# Fitting a nanobody to a charged patch on an isomerase

How do you bind a surface where greasy side chains sit among charges of both signs? That is the problem at this site on 2-hydroxychromene-2-carboxylate isomerase from Hyphomicrobiales. Burying hydrophobic surface is generally favorable, but any charge covered along with it needs a partner to replace the water it loses.

The binder is a nanobody, and each variant is compared with the reference, the best design so far. Every structure here, and every gain, loss or tie, is a computed estimate rather than a measurement.

Target sequence: MPDPIRFYFDFASPYAYFAARQVDEIGAEFGRAVEWRPILMWAVLKAHGIAAPMDVPVKRAYMLNDMERSAAFFGMPYRRPVKLPLSSHLAGRLFYAVREQDPDKASALARRLLPAFFAEQWDISDAATLTELAAEVGIAPEMTAEALQGPVGRAGLEAAVADAVTAGVVGSPYFLVDGEGLFGADRLPQLRWFLGGGRT

Starting nanobody: QVQLQESGGGLVQAGGSLRLSCAASGSLLFIEYLGWYRQAPGKQRELVAVIQSDGANYADSVKGRFTISRDNAKNTVYLQMDSLRPEDTAVYYCNAEDLYSDEDNYWGQGTQVTVSS

Backbone model:
Amino acid sequence: MPDPIRFYFDFASPYAYFAARQVDEIGAEFGRAVEWRPILMWAVLKAHGIAAPMDVPVKRAYMLNDMERSAAFFGMPYRRPVKLPLSSHLAGRLFYAVREQDPDKASALARRLLPAFFAEQWDISDAATLTELAAEVGIAPEMTAEALQGPVGRAGLEAAVADAVTAGVVGSPYFLVDGEGLFGADRLPQLRWFLGGGRT
Amino acid sequence: QVQLQESGGGLVQAGGSLRLSCAASGSLLFIEYLGWYRQAPGKQRELVAVIQSDGANYADSVKGRFTISRDNAKNTVYLQMDSLRPEDTAVYYCNAEDLYSDEDNYWGQGTQVTVSS
């Protein structure tokens, strides 16, 4: 089995939502599993000494418009969230705690949370909202409560952030495969080209 | 270390107006978002409006009818609700969020708004 494509992303990233379907399609096309790795982008950027782009007013203005254009380009439903970005640490804790018990449900959860936030305007920073969305993919409310409050989710998310820093992740989404890192939803054509035998 | 207290809820007829207040105590220095959520009986809590340094944003269901504002001198956030409808009936909660923290958000206890037809 060849190594998976590591898909590093922040649940608060619209570009991760735009890329998610296509990275799964690319994985299937080349027989590569896609390993979803939610992270806290602010924490990774802080470790690198990089300013968060959404904190810079001219970059924020560009990005808000670029996100609308990108949704249309990718042909994906998009409703600008009322809060963008938002705190994604509860979503991250939930993912990693659930993954320890049931990786398939963690996978389904991550694939539910992105459109819930970006297409349906659910506030995925909210514990009650996360509880309802998790129930839709078969995660019991008591399991969600333990995931959000207990140590397993916290430790899992901390480890994922540390791994992303070590891997050189510089933004969301970030694709790492066969030693090659590609940052951005606009790099999906290059990811496909690289997996197809492309060389520089 | 932030405490939030809502006020201004009550009973109002459809088409009427109310103004909610949220008094904050403690430091707001690290708070990125101040906002209002609401929860109707049997429904999920939903974000209504949020204010941050670069402006205000609203849920589609309240755009043009609700206005969020902030008085920094009083550490108070307001929600002006005009053209109220029965479907705006809910408990309204004030919320404060430190975007760059892995701690929970700050919530008020809520204030009831009831809009009669």

Numbering runs sequentially along each chain, with no antibody scheme. Mutations are always in the nanobody.

## V50->F and N57->Y

In CDR2, V50 rests against the target's V82 and K83, and N57 against V82. Making both aromatic is predicted to be harmful. The variant has no reliable placement on the target. Two rings may crowd this spot, though either mutation could be responsible.

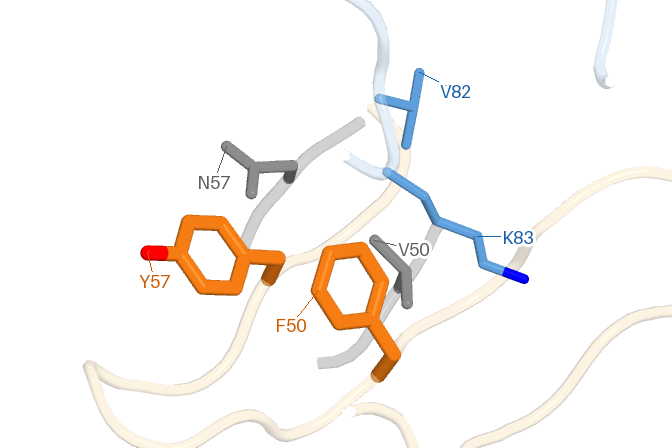
V50->F and N57->Y near target V82 and K83, with old side chains gray, new ones orange and target residues blue. These views use one predicted model apiece and draw its polar contacts as dashes; the text goes by what most predictions agree on, which may be fewer bonds.

## Q52->E, D98->L, Y100->A and D102->S

Q52 hydrogen-bonds to target R60, and D98 grazes target S87. Y100 lies against target W42 and hydrogen-bonds to D55, while D102's backbone bonds to target H89 and R93. This variant comes out far behind in the prediction, and its binding mode is unresolved. Losing Y100's ring and hydroxyl is one plausible cause among several.

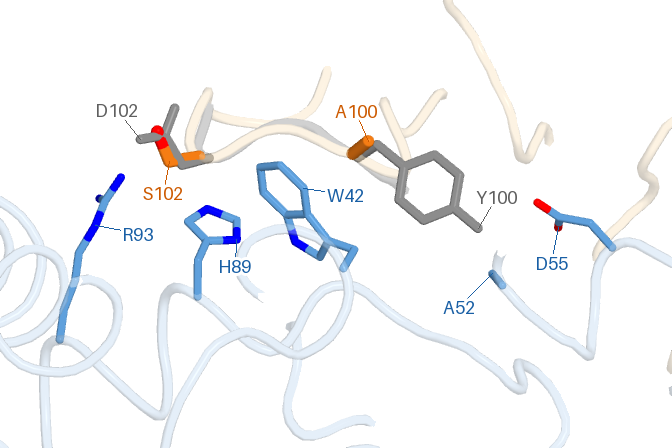
D102->S and Y100->A with target W42, D55, H89 and R93.

## A59->G

A59 only brushes target V82. Removing its methyl group is predicted to be harmless. Glycine keeps the same faint contact, suggesting the methyl contributes little. The reference stays.

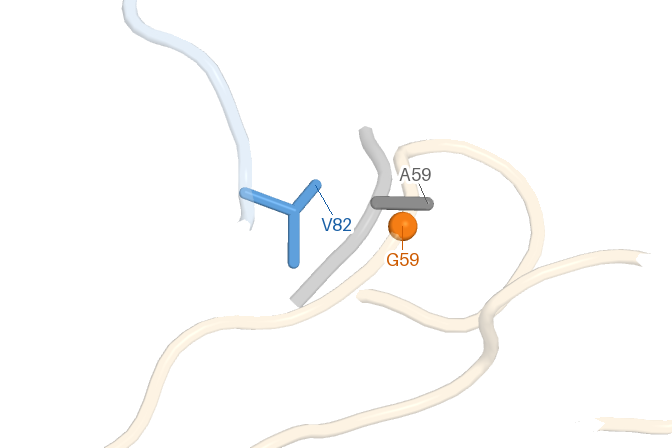
A59->G beside target V82.

## Y100->R

Y100, which touches target W42 and D55, changes alone this time. The result is a predicted loss. Arginine might seem a natural partner for D55, but it forms no salt bridge and scarcely reaches W42. Although binder L99 gains contact with target S87, that apparently cannot replace the tyrosine's packing and hydrogen bond.

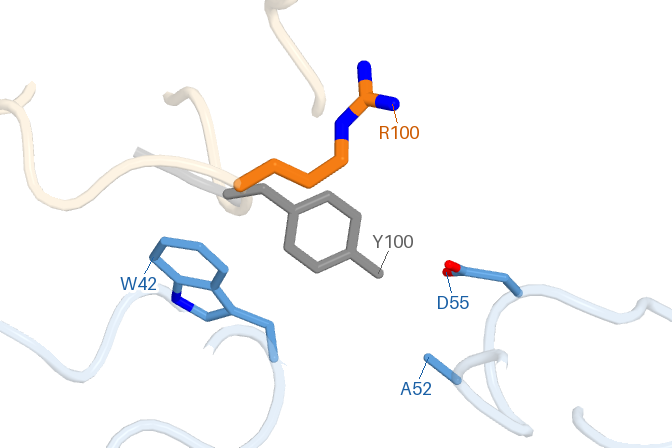
Y100->R with target W42, A52 and D55.

## D54->G and D102->N

D54 forms a salt bridge with target R60, and D102 holds target H89 and R93 through its backbone. Neutralizing both brings a large predicted loss, with no dependable model of the complex. Leaving R60 without its acidic partner may be costly, but the two mutations cannot be separated.

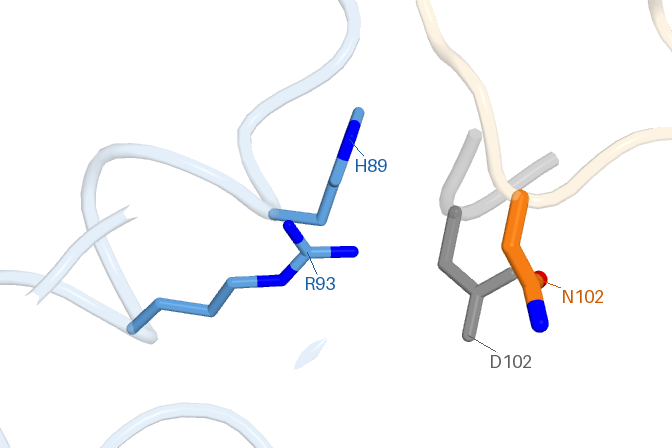
D102->N, laid onto the earlier design's pose, with target H89 and R93.

## N57->K, Y58->E, L99->D and Y100->P

N57 and, more lightly, Y58 touch target V82. L99 sits against target P85 and L86, and Y100 against W42 and D55. The combination is predicted to be very harmful, and the nanobody's position becomes uncertain. New charges beside hydrophobic residues and a proline in CDR3 are all suspects.

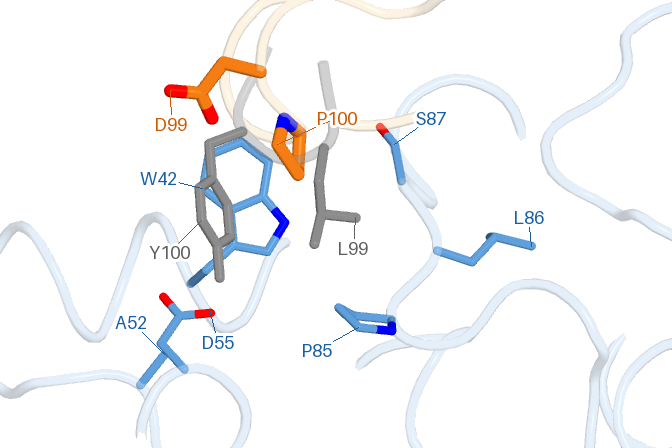
Y100->P and L99->D with target W42, D55, P85 and L86.

## Y33->S, Y100->H, S101->A and N105->F

Y33 in CDR1 covers target K83 and P85 and hydrogen-bonds to the backbone of L84 and P85. Y100 meets target W42 and D55. S101 skims target W42 and H89, and N105 skims K83 and S125. In the prediction this set falls far behind, without a trustworthy binding mode. Replacing two well-connected tyrosines at once probably removes too much.

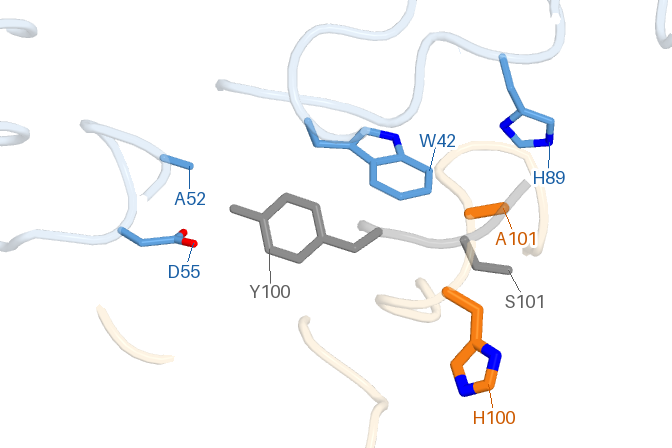
Y100->H and S101->A, laid onto the earlier design's pose, near target W42, D55 and H89.

## D104->A

D104 makes only marginal contact with target H89 and L90. Alanine comes out level in the prediction. It grazes target S87 and H89, while binder E103 gains a salt bridge to target R154. Meanwhile, D102's packing and E103's backbone bond with H89 disappear. These shifts may cancel, and the mutation is not kept.

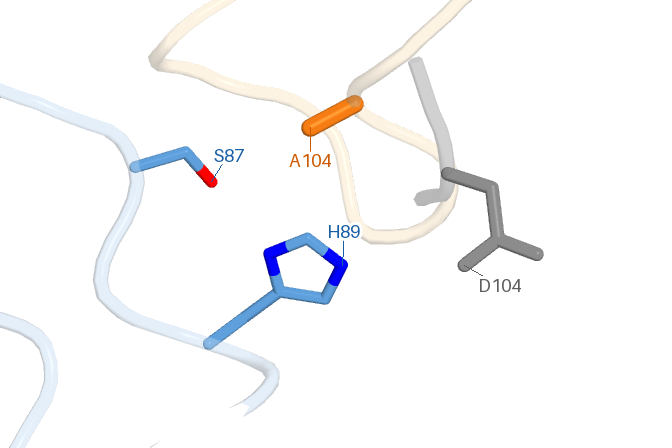
D104->A near target S87 and H89, with the old binder laid onto the new pose.

## Y58->K and D104->E

Y58 lightly touches target V82, as D104 does H89 and L90. Changing both gives a large predicted loss and no credible complex. Such faint contacts do not explain the result.

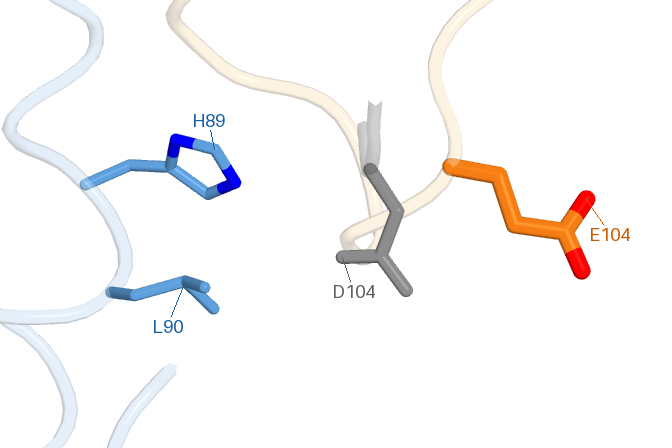
D104->E beside target H89 and L90.

## V50->M, Y58->D, L99->N and D104->R

V50 leans on target V82 and K83, and L99 on P85 and L86. Y58 and D104 lie at the fringe, by target V82 and H89 respectively. The variant is predicted to be very harmful, with its placement unresolved. A polar asparagine may suit L99's hydrophobic neighbors poorly, though nothing isolates that effect.

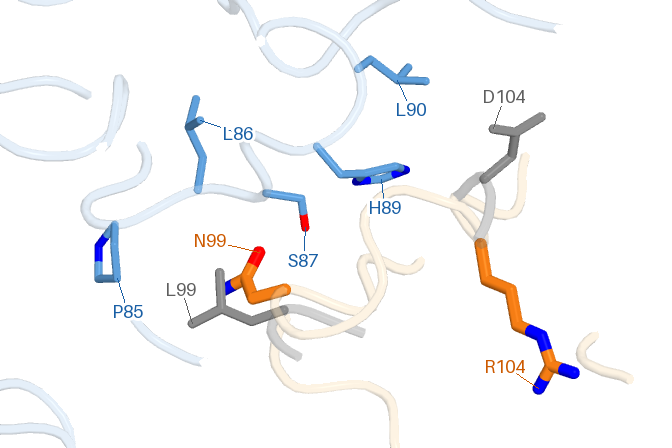
L99->N and D104->R, laid onto the earlier design's pose, near target P85, L86, H89 and L90.

## Y33->K, Y58->I, A59->G and L99->M

Y33 and L99 both contact target P85, with Y33 also against K83. Y58 and A59 brush target V82. This variant lands far behind in the prediction and yields no convincing pose. A59->G was neutral alone, so suspicion falls on the others, particularly a lysine introduced beside target K83.

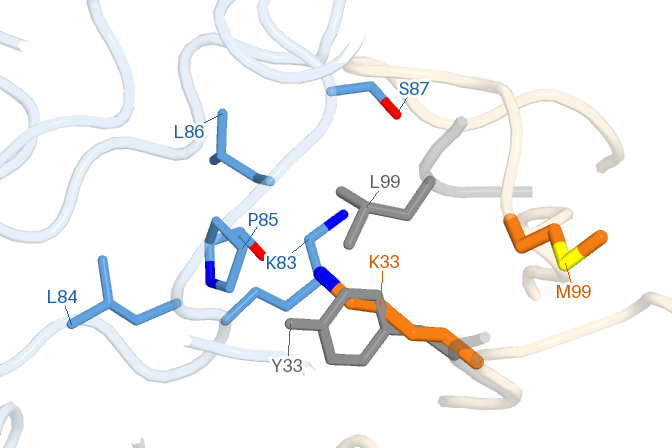
L99->M and Y33->K, laid onto the earlier design's pose, along target K83 to S87.

## Q52->R

Q52 hydrogen-bonds to target R60. Arginine is predicted to be helpful, and this variant becomes the reference. R52 forms a salt bridge with target D55, which seems to outweigh having the like charge of R60 nearby. The gain comes even though binder Q44 loses its packing with target E132, and V50 with K83.

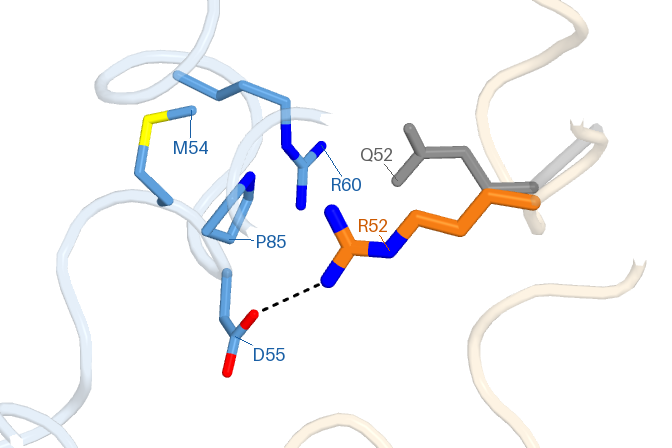
Q52->R with target M54, D55, R60 and P85.

## G55->E and D102->T

Binder G55 has no steady target contact. D102 bonds to target H89 and R93 through its backbone, but its charge sits near the target's acidic E158. The pair comes out ahead in the prediction, and both mutations join the reference.

E55 takes over the salt bridge to target R60 from binder D54. T102 keeps the backbone bonds without the repulsion. Either could help, though serine and asparagine also removed this charge in losing combinations.

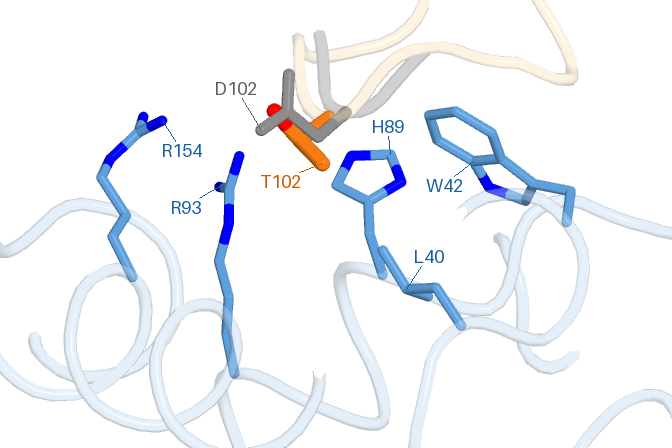
D102->T with target W42, H89, R93 and R154.

## F30->G, L99->I, T102->Y and N105->P

F30 has no lasting target contact, and N105 just reaches target S125. L99 lies along target P85, L86 and S87, while T102 holds H89 and R93. Together the mutations give a predicted gain, and all are carried forward.

Y102 gives up the old backbone bonds for one to target R154 and nestles against L40, W42, L157 and E158. I99 stays on target P85 and S87 and adds a backbone bond to W42. G30 remains out of contact, and P105 grazes target H89 and L90. Burying the new ring is an appealing explanation, but the credit belongs to the set.

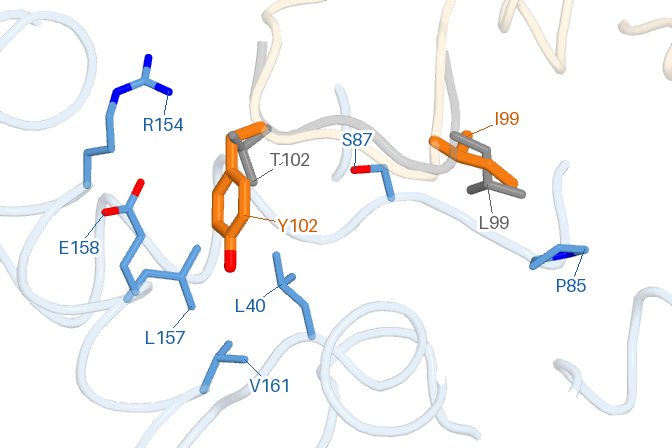
T102->Y and L99->I with target L40, P85, S87, R154, L157 and E158.

## E97->I

E97 forms a salt bridge with target K83. Isoleucine comes out behind in the prediction. It only skims target S87 and H89, and Y102's backbone bond moves from target R154 to R93. The likely cost is taking a countercharge away from a lysine that the nanobody covers.

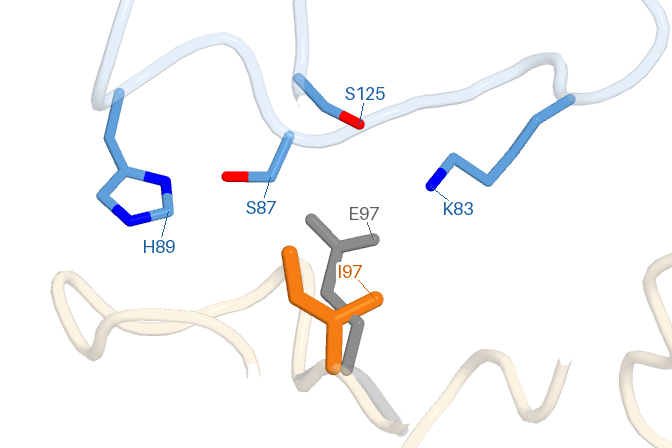
E97->I with target K83, S87, H89 and S125.

## V50->L and Y100->L

V50 now only brushes target V82 and K83, while Y100 still engages W42 and D55. Two leucines are predicted to be harmful. L50 presses against K83 and L100 keeps W42, but the hydrogen bond to D55 is gone. So are the backbone bonds from I99 to target W42 and Y102 to target R154, with Y102 turning to R93. Hydrophobic contact alone may be insufficient at position 100.

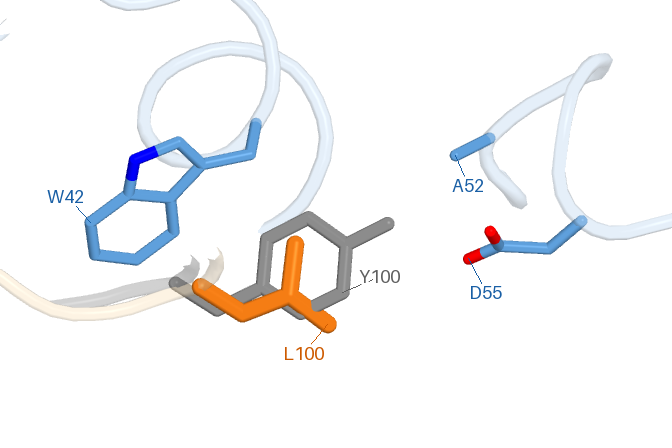
Y100->L with target W42, A52 and D55.

## Y33->D, Y58->F, Y102->W and P105->R

Y33 covers target K83 and P85, and Y102 sits among L40, W42, L157 and E158. Y58 grazes target V82, and P105 grazes H89 and L90. The outcome is a predicted loss.

W102 preserves the tyrosine's contacts, and F58 changes little. D33 pairs with target K83, and R105 with D123 and D126, although R105 also nears K83's positive charge. Y33's packing vanishes, as do R52's bridge to target D55 and I99's bond to target W42. The new salt bridges apparently fail to repay these losses.

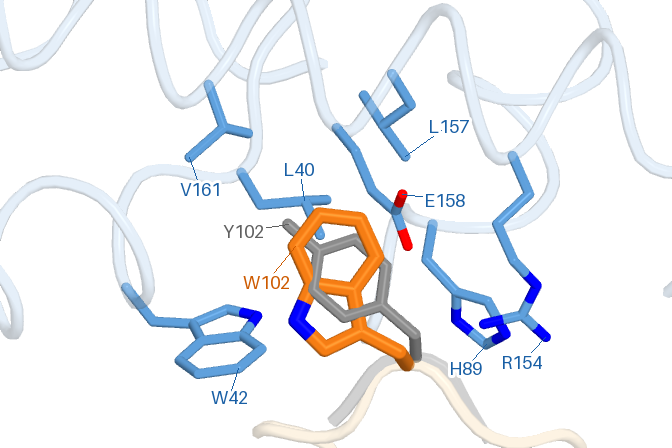
Y102->W with target L40, W42, R154, L157 and E158.

## Y100->P

Y100 rests on target W42 and hydrogen-bonds to D55. Proline alone falls far behind in the prediction. It still touches W42 but cannot bond to D55. Binder I99 slides from target P85 toward L86 and loses its bond to W42, while Y102's bond switches from target R154 to R93. Proline's constrained backbone probably distorts the loop, adding to the cost of losing tyrosine.

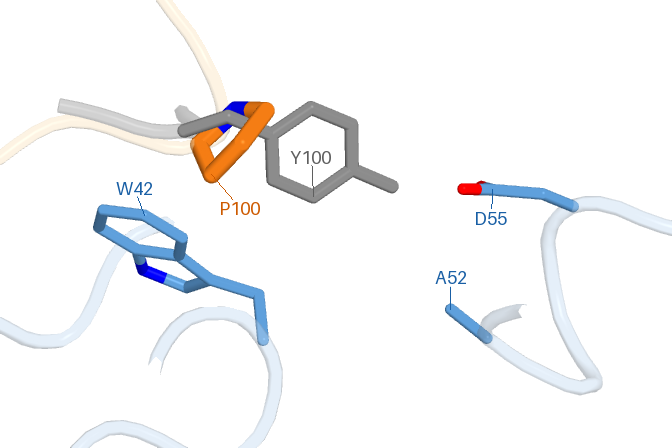
Y100->P with target W42, A52 and D55.

## What this target wants

The best design carries F30->G, Q52->R, G55->E, L99->I, D102->Y and N105->P. It comes out far ahead of the start in the prediction, with a confidently modelled interface.

Final nanobody: QVQLQESGGGLVQAGGSLRLSCAASGSLLGIEYLGWYRQAPGKQRELVAVIRSDEANYADSVKGRFTISRDNAKNTVYLQMDSLRPEDTAVYYCNAEDIYSYEDPYWGQGTQVTVSS

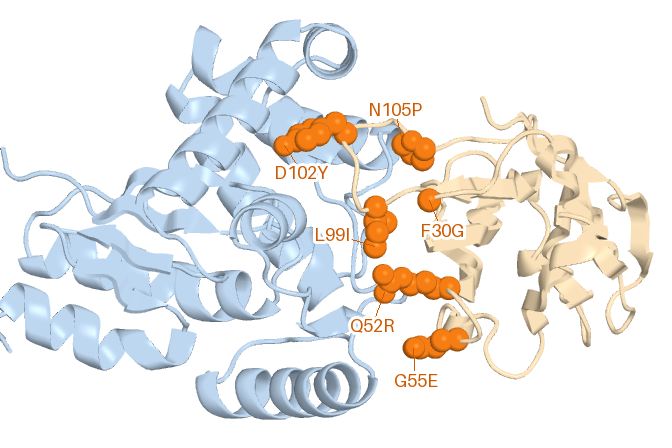
The final complex, with the target pale blue, the binder pale orange and side chains that differ from the start as orange spheres.

The predictions favor aromatic and hydrophobic packing supported by matched charges. Binder position 100 prefers tyrosine, which serves both target W42 and D55, and every variant replacing it fell behind. With evidence only from combined mutations, the models also favor Y33 over target K83 and P85, a branched hydrophobe at 99, and an aromatic at 102 against target L40, W42 and L157.

Among the charges, single mutations support arginine at binder 52 for target D55 and glutamate at 97 for target K83. An acid facing target R60, here E55, also looks useful. In the final model, binder R45, D60 and D104 pair with target D126, R79 and R93 respectively, and Y37 hydrogen-bonds to target K83 and D123. Of these framework and loop partners, only D104 was varied, and before its salt bridge appeared.

The predictions argue against proline at 100, against stripping K83 of its acidic partner, and, more tentatively, against extra bulk at 50 or polar residues at 99. They also caution against trading a well-packed tyrosine for a possible salt bridge.